Designing a minibinder against an Enterobacterales response regulator

Target sequence: MNILIIEDNEYKTQKIIDFISSEFPEAFISSSRSYSSGISLLSSKFFDFAIIDMSLPTFDKDAGMPSSEFRTFGGMDIAKFIKRKKLTLQYIFLTQYISFASDDKSYDLANIEKMMIEKYPENYRGCIKYDNSSIVWKEAVKELMV

Starting binder, 70 residues: QNLSETQRKMALAIDIFGKEEFEELFEEQKRWIAKYYEAKGDKKAAKKVKKGELDDEVLKLILNQILKYQ

Here is the predicted structure of the unmutated complex.
């Protein structure tokens, strides 16, 4: 099983890797830290499943360079790409936030779920809240990967 | 027929992201590089980048960041 993690936070990325390696010891795990590098990987390699953060920087941060701008819905932009290219991988969102603001609008997780089912139902499997202090997300992720 | 490496990378980025999205990514990179030059105190280079006056080295930098895993 080839798994992609798209997540800019190193600590969270390592926690996801540790969990997946424990539950699926034969999985091959790749990771990227931005919207653009995530799409670049999806274009060049085959994946069965992806775990995608909702808010992502547009580009990877290089050492000694300023951070790029952030996409509040970078994960949904990746979902749009997956549909446009007709990729077959399944994916979930794993996010620390339960609400998102863009321009004049606010979205909660229920709003995101409804939008994803309406726009990108083919490959989308769910949106899970990540919490550093809880293991609840692990059980939810495991259930959606099977 | 004899496309430069930069022209080939641009065509690849457009194929991957689509023209509209590539143009957005390119503009975002120009803003980022202009900030980089400003932080280094090179106001002339920063102004040139903001105007879209890019030499081959800056173009390569932008395209490599957009195409990181290609």

The site on the response regulator comprised a helical stretch from Y35 to S44, a loop from T58 to R71, and a helical patch around R84 and K85. In the starting design, binder helix 1 met that patch, helix 2 ran past target Y35 and along the loop, and helix 4 and the tail reached target F59, D60 and the area around S40. All structures and binding effects here were computed, not measured, and may be mistaken.

Each candidate was compared with the parent sequence, meaning the best design up to that point. Mutations always refer to the binder.

1. W32G removed a helix 2 tryptophan that lay against target M65 and P66 and hydrogen-bonded to the P66 backbone. The binder showed a predicted gain in affinity, and this became the parent sequence. Glycine only grazed target P66, and binder Y36 lost its contact with target M65. These losses did not explain the gain, though the rigid indole may have fitted the loop awkwardly.

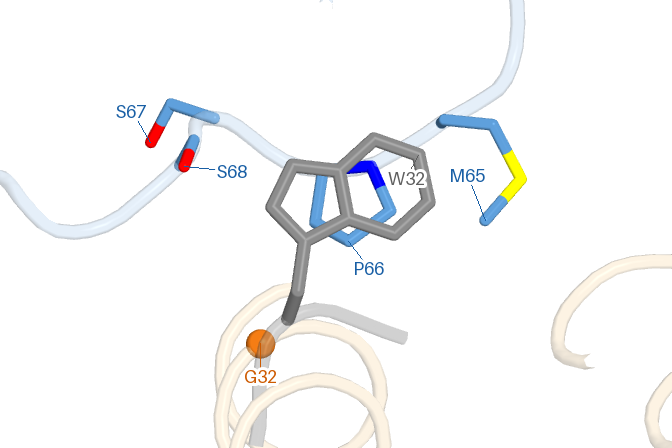
W32G beside target M65, P66, S67 and S68, with the old side chain gray, the new one orange and target residues blue. The close-ups each come from a single predicted structure, whose polar contacts are dashed; some don't hold up in repeat predictions, and the text doesn't count them.

2. Q65Y/K68I/Y69F changed helix 4 and the tail. Q65 had touched target F59 and bonded to the D60 backbone, K68 had formed salt bridges with target D60 and D62, and Y69 had rested on target S37 and L41. Predicted affinity was greatly reduced, and the candidate was dropped. It could not be placed reliably on the target. Losing polar partners for the acidic loop may have hurt, but no single mutation could be blamed.

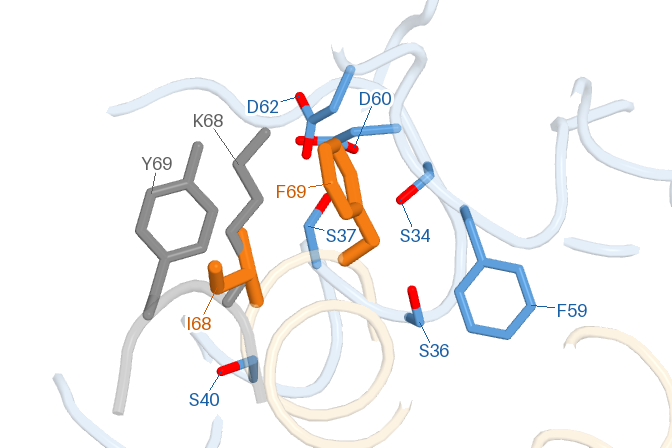
Y69F and K68I, laid onto the earlier design's pose, near target S37, S40, F59, D60 and D62.

3. Q29Y replaced a helix 2 glutamine that leaned on target F59. It was predicted to be about neutral for binding and was not kept. Tyrosine held that contact and also reached target P66, apparently to little benefit.

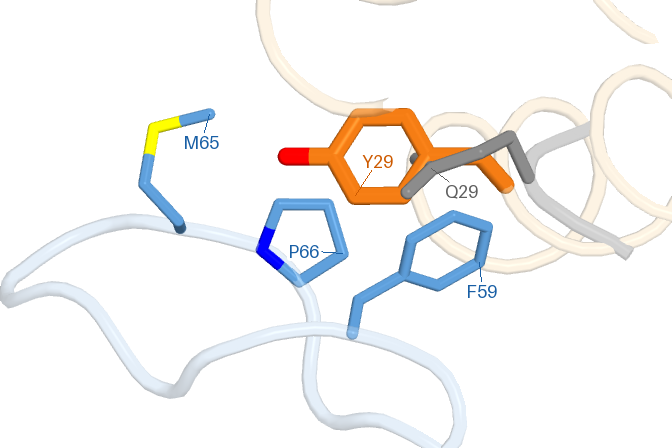
Q29Y with target F59, M65 and P66.

4. Q65E put a charge where glutamine had contacted target F59 and the D60 backbone. The binder showed a large computed loss in affinity, so the parent sequence stayed. Glutamate still touched target F59 but lost the hydrogen bond and sat near target D62. A carboxylate cannot donate a hydrogen bond as an amide can, and repulsion may have added to the cost in this background.

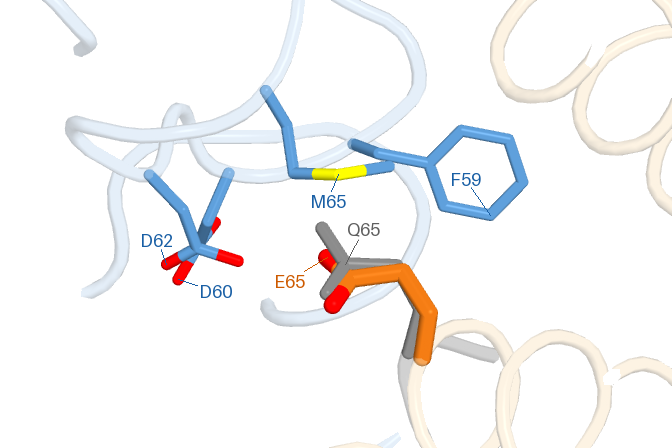
Q65E with target F59, D60, D62 and M65.

5. E28S shortened a helix 2 glutamate that lay along target T58, F59 and E69, hydrogen-bonding to T58 and the E69 backbone. Modelled affinity fell sharply, and the mutation was discarded. Serine made only a hydrogen bond to target E69. Its shorter reach probably cost more here than was gained by separating two negative charges.

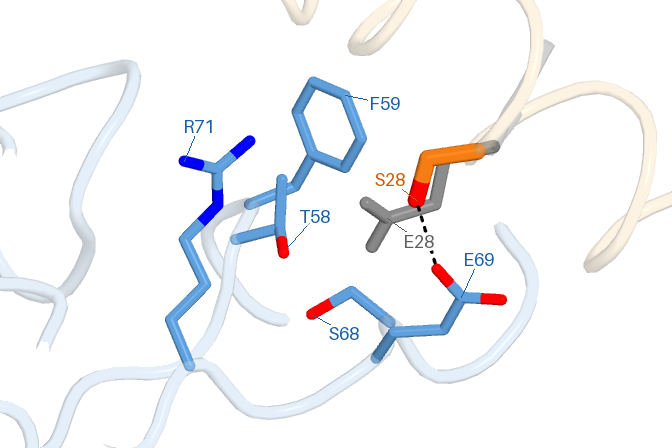
E28S with target T58, F59, E69 and R71.

6. E28D kept the charge of that glutamate, facing target T58, F59 and E69, but removed one methylene. It was predicted to be strongly unfavorable and was also discarded. No dependable binding geometry emerged, which suggested that charge could not substitute for length.

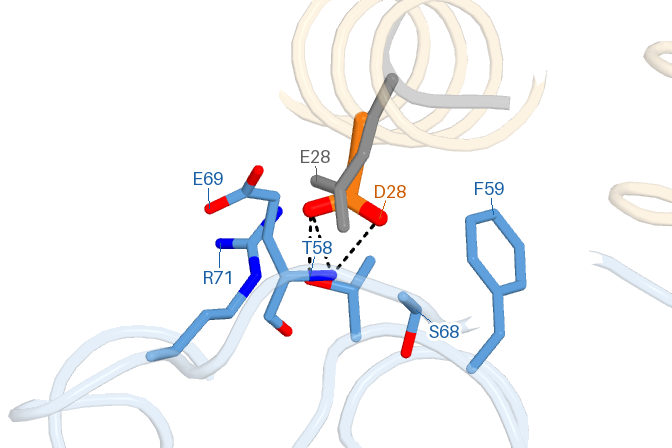
E28D with target T58, F59, E69 and R71.

7. I62F enlarged a helix 4 residue that had no consistent target contact. The binder showed a predicted gain in affinity, making W32G/I62F the parent sequence. Phenylalanine reached target F59, and this aromatic pairing was the likely benefit. Binder E28 also gained a salt bridge to target R71, I66 met target S36, and Y69 added a backbone hydrogen bond with target S44, while some packing against target E69 and D60 was lost.

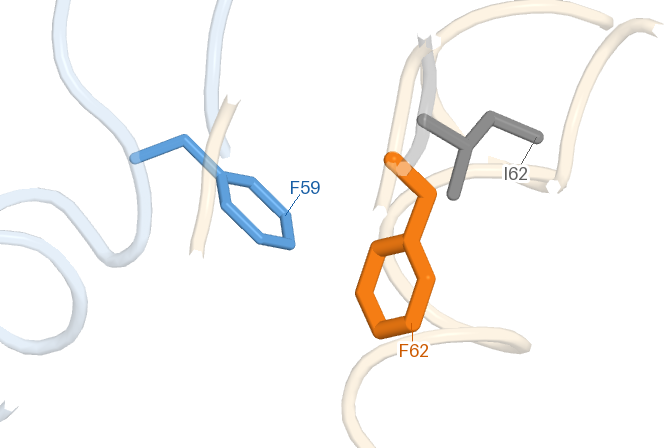
I62F with target F59.

8. E28D/R31K/L67N altered E28, which engaged target T58, F59 and R71, along with R31, paired with target E69, and L67, which brushed target S40. Expected affinity was much reduced, and the parent sequence stood. Aspartate scarcely reached its partners, lysine made no lasting contact, and asparagine remained peripheral. Binder K35 took over the bridge to target E69. Shortening the two helix 2 side chains was a plausible cause, although their effects were not separated.

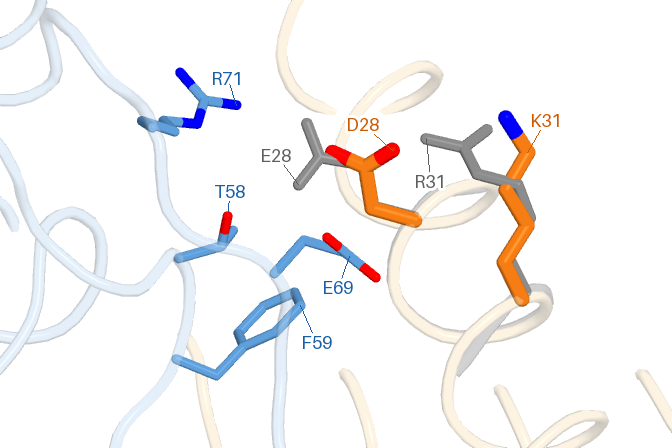
E28D and R31K with target T58, F59, E69 and R71.

9. A39K changed a helix 2 alanine with no stable target contact. It was computed to be roughly neutral and was left out. Lysine found no steady partner either, which probably explained the indifference.

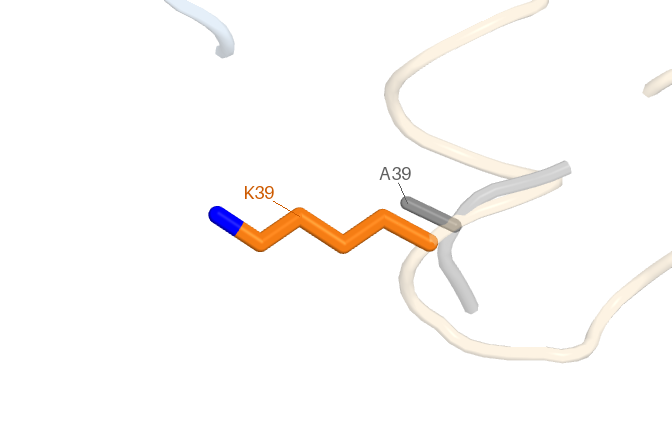
A39K, with no target residue near enough to draw.

10. I16T/R31M/K68G changed three separate areas. I16 had nestled against target S43 and F81 with a backbone hydrogen bond to R84, while R31 and K68 had paired with target E69 and D60, respectively. The binder showed a large predicted loss in affinity and was set aside. Its placement was too uncertain to assign contacts. Giving up hydrophobic surface and both salt bridges together may have been too much.

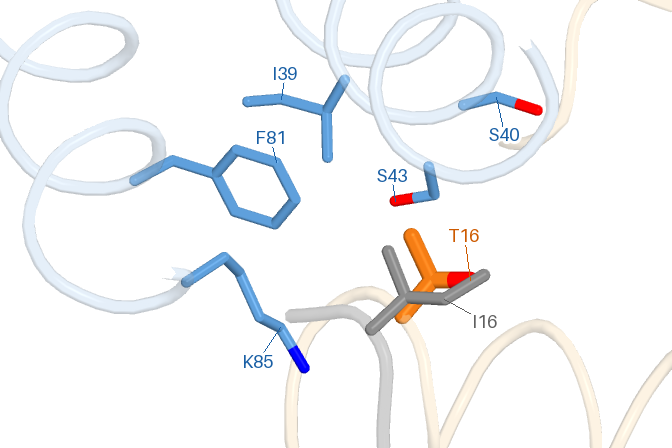
I16T with target I39, S40, S43, F81 and K85.

11. E21Q/F62I/Y69A affected E21, which bonded to target Y35 and R71, F62, which met target F59, and Y69, which covered target S37, S40 and L41. Predicted affinity dropped steeply, and none of the mutations was retained. Glutamine held only a hydrogen bond to target R71, isoleucine lost target F59, and alanine touched only target L41. Each change could have contributed, and the reversion at 62 undid an earlier gain.

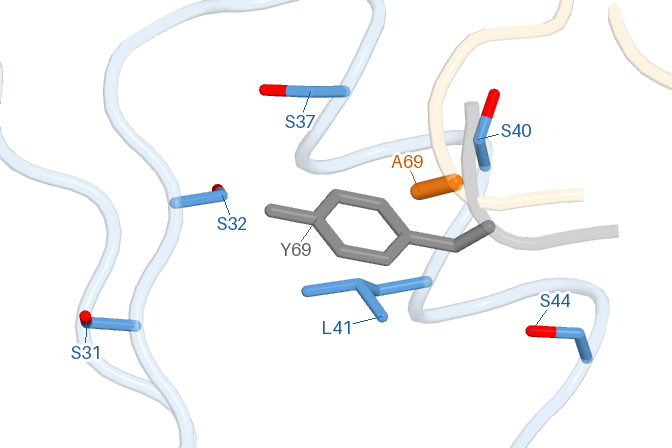
Y69A with target S37, S40, L41 and S44.

12. Q65E was tried with F62 present, again replacing a glutamine that contacted target F59 and the D60 backbone. This time it was predicted to be about neutral, and it was not adopted. Glutamate kept both contacts in the model despite the nearby charge of target D60. The parent sequence differed from that of candidate 4 only by I62F, so the added packing may have made the charge tolerable.

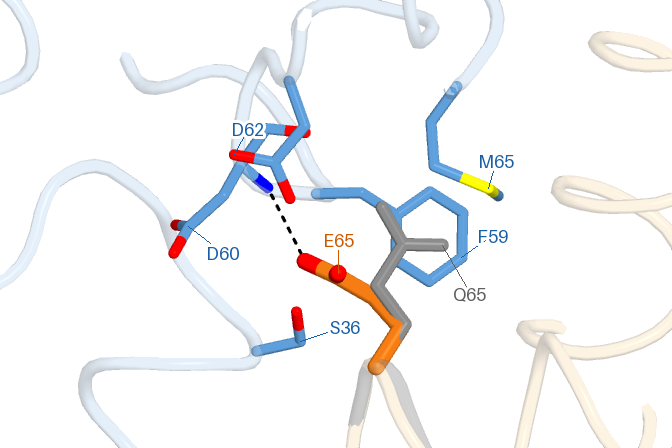
Q65E with target S36, F59, D60, D62 and M65.

13. E28S was also repeated, removing a glutamate that now engaged target T58, F59 and R71. The binder showed approximate parity in predicted affinity with the parent sequence, which stayed. Serine again bonded only to target E69, so its contacts did not explain the difference from candidate 5. Perhaps binder F62 had made the interface less dependent on position 28.

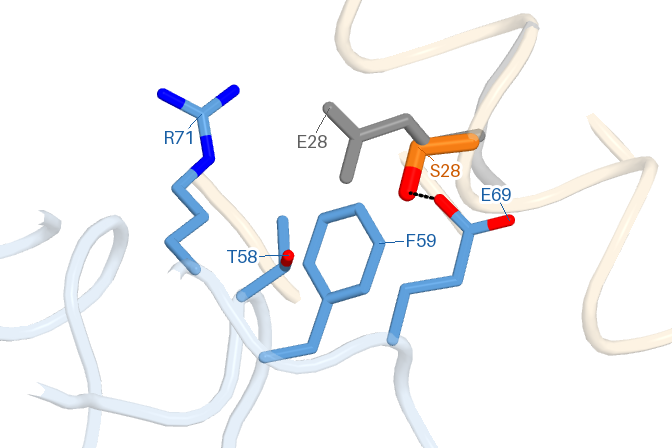
E28S with target T58, F59, E69 and R71.

14. Y69Q replaced the tail tyrosine that lay across target S37, S40 and L41 and made backbone hydrogen bonds with S40 and S44. Computed affinity was reduced, and tyrosine was retained. Glutamine covered the same residues but lost the bond to target S40, and new contacts elsewhere did not compensate. A broad ring probably suited this helical surface better than a flexible amide.

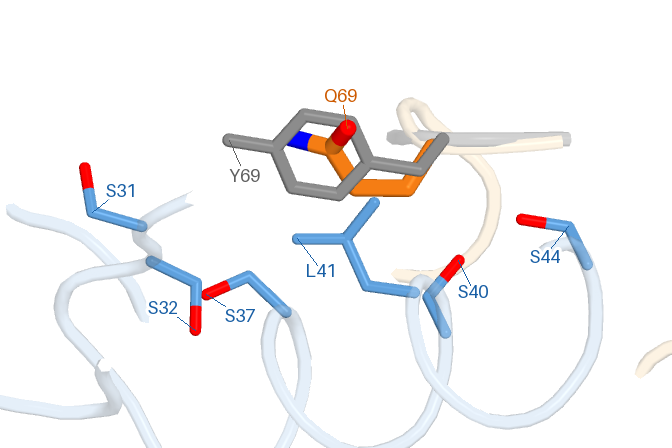
Y69Q with target S37, S40, L41 and S44.

15. Q29Y/G32R/Q65E changed two glutamines touching target F59, the second also bonded to the D60 backbone, and a glycine that skimmed target P66 and S67. The combination was predicted to be favorable and became the parent sequence. Y29 and E65 preserved the old contacts, while arginine hydrogen-bonded to the backbone of target D60 and P66 and lay against M65 and S68. Binder K35 and Y36 gained contacts with target P66 and M65, respectively. A flexible, positive donor plausibly suited this acidic loop better than tryptophan had, but G32R was never tested alone, so the gain belonged to the set.

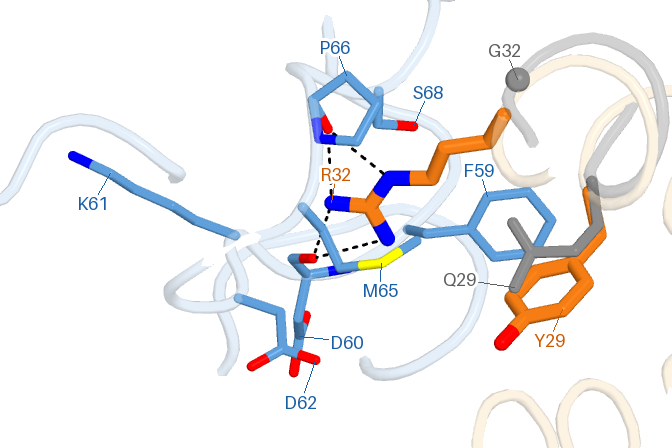
G32R and Q29Y with target F59, D60, M65, P66 and S68.

16. D15G removed a helix 1 aspartate that held target K85 through a salt bridge and a backbone hydrogen bond. Expected affinity was about level with the parent sequence, which was kept. Glycine preserved the backbone bond, suggesting that the salt bridge added little.

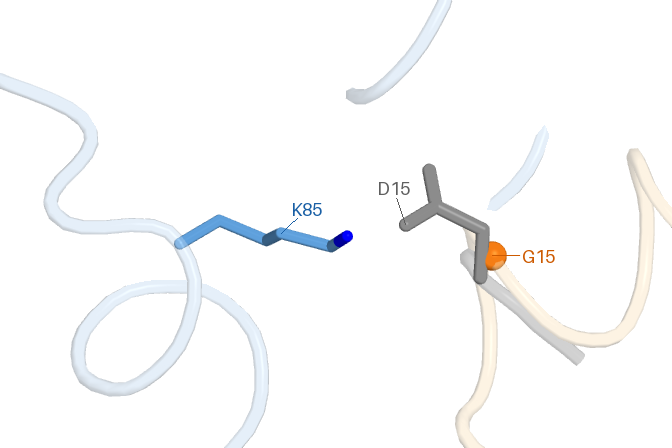
D15G with target K85.

The best design was candidate 15, which carried Q29Y/W32R/I62F/Q65E relative to the start and was predicted to bind far better than the starting binder.

Final sequence: QNLSETQRKMALAIDIFGKEEFEELFEEYKRRIAKYYEAKGDKKAAKKVKKGELDDEVLKLFLNEILKYQ

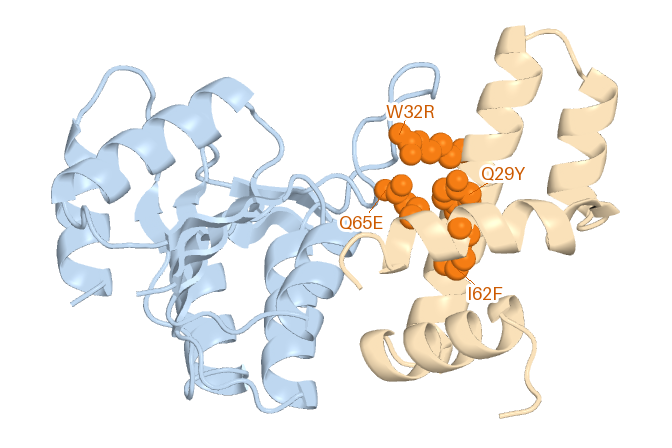
The final complex, with the target pale blue, the binder pale orange and side chains that differ from the start as orange spheres.

Overall, the predictions favored a binder that surrounded target F59, with phenylalanine at 62 as the clearest single addition alongside L25, Y29 and I66. They preferred tyrosine to glutamine at 69, against target S37, S40 and L41. At 32 they favored glycine over tryptophan, and then arginine reaching the loop backbone when accompanied by Y29 and E65. The best design also kept I16 and F17 near target R84, and paired binder E21 and E28 with target R71, R31 with target E69, and K68 with target D60, though most of these were not tested individually.

The predictions argued against aspartate at 28 and against stripping several salt bridges or packing contacts at once. Serine at 28 and glutamate at 65 were tolerated only with F62 present, while the mutations tried at 15 and 39 made little difference.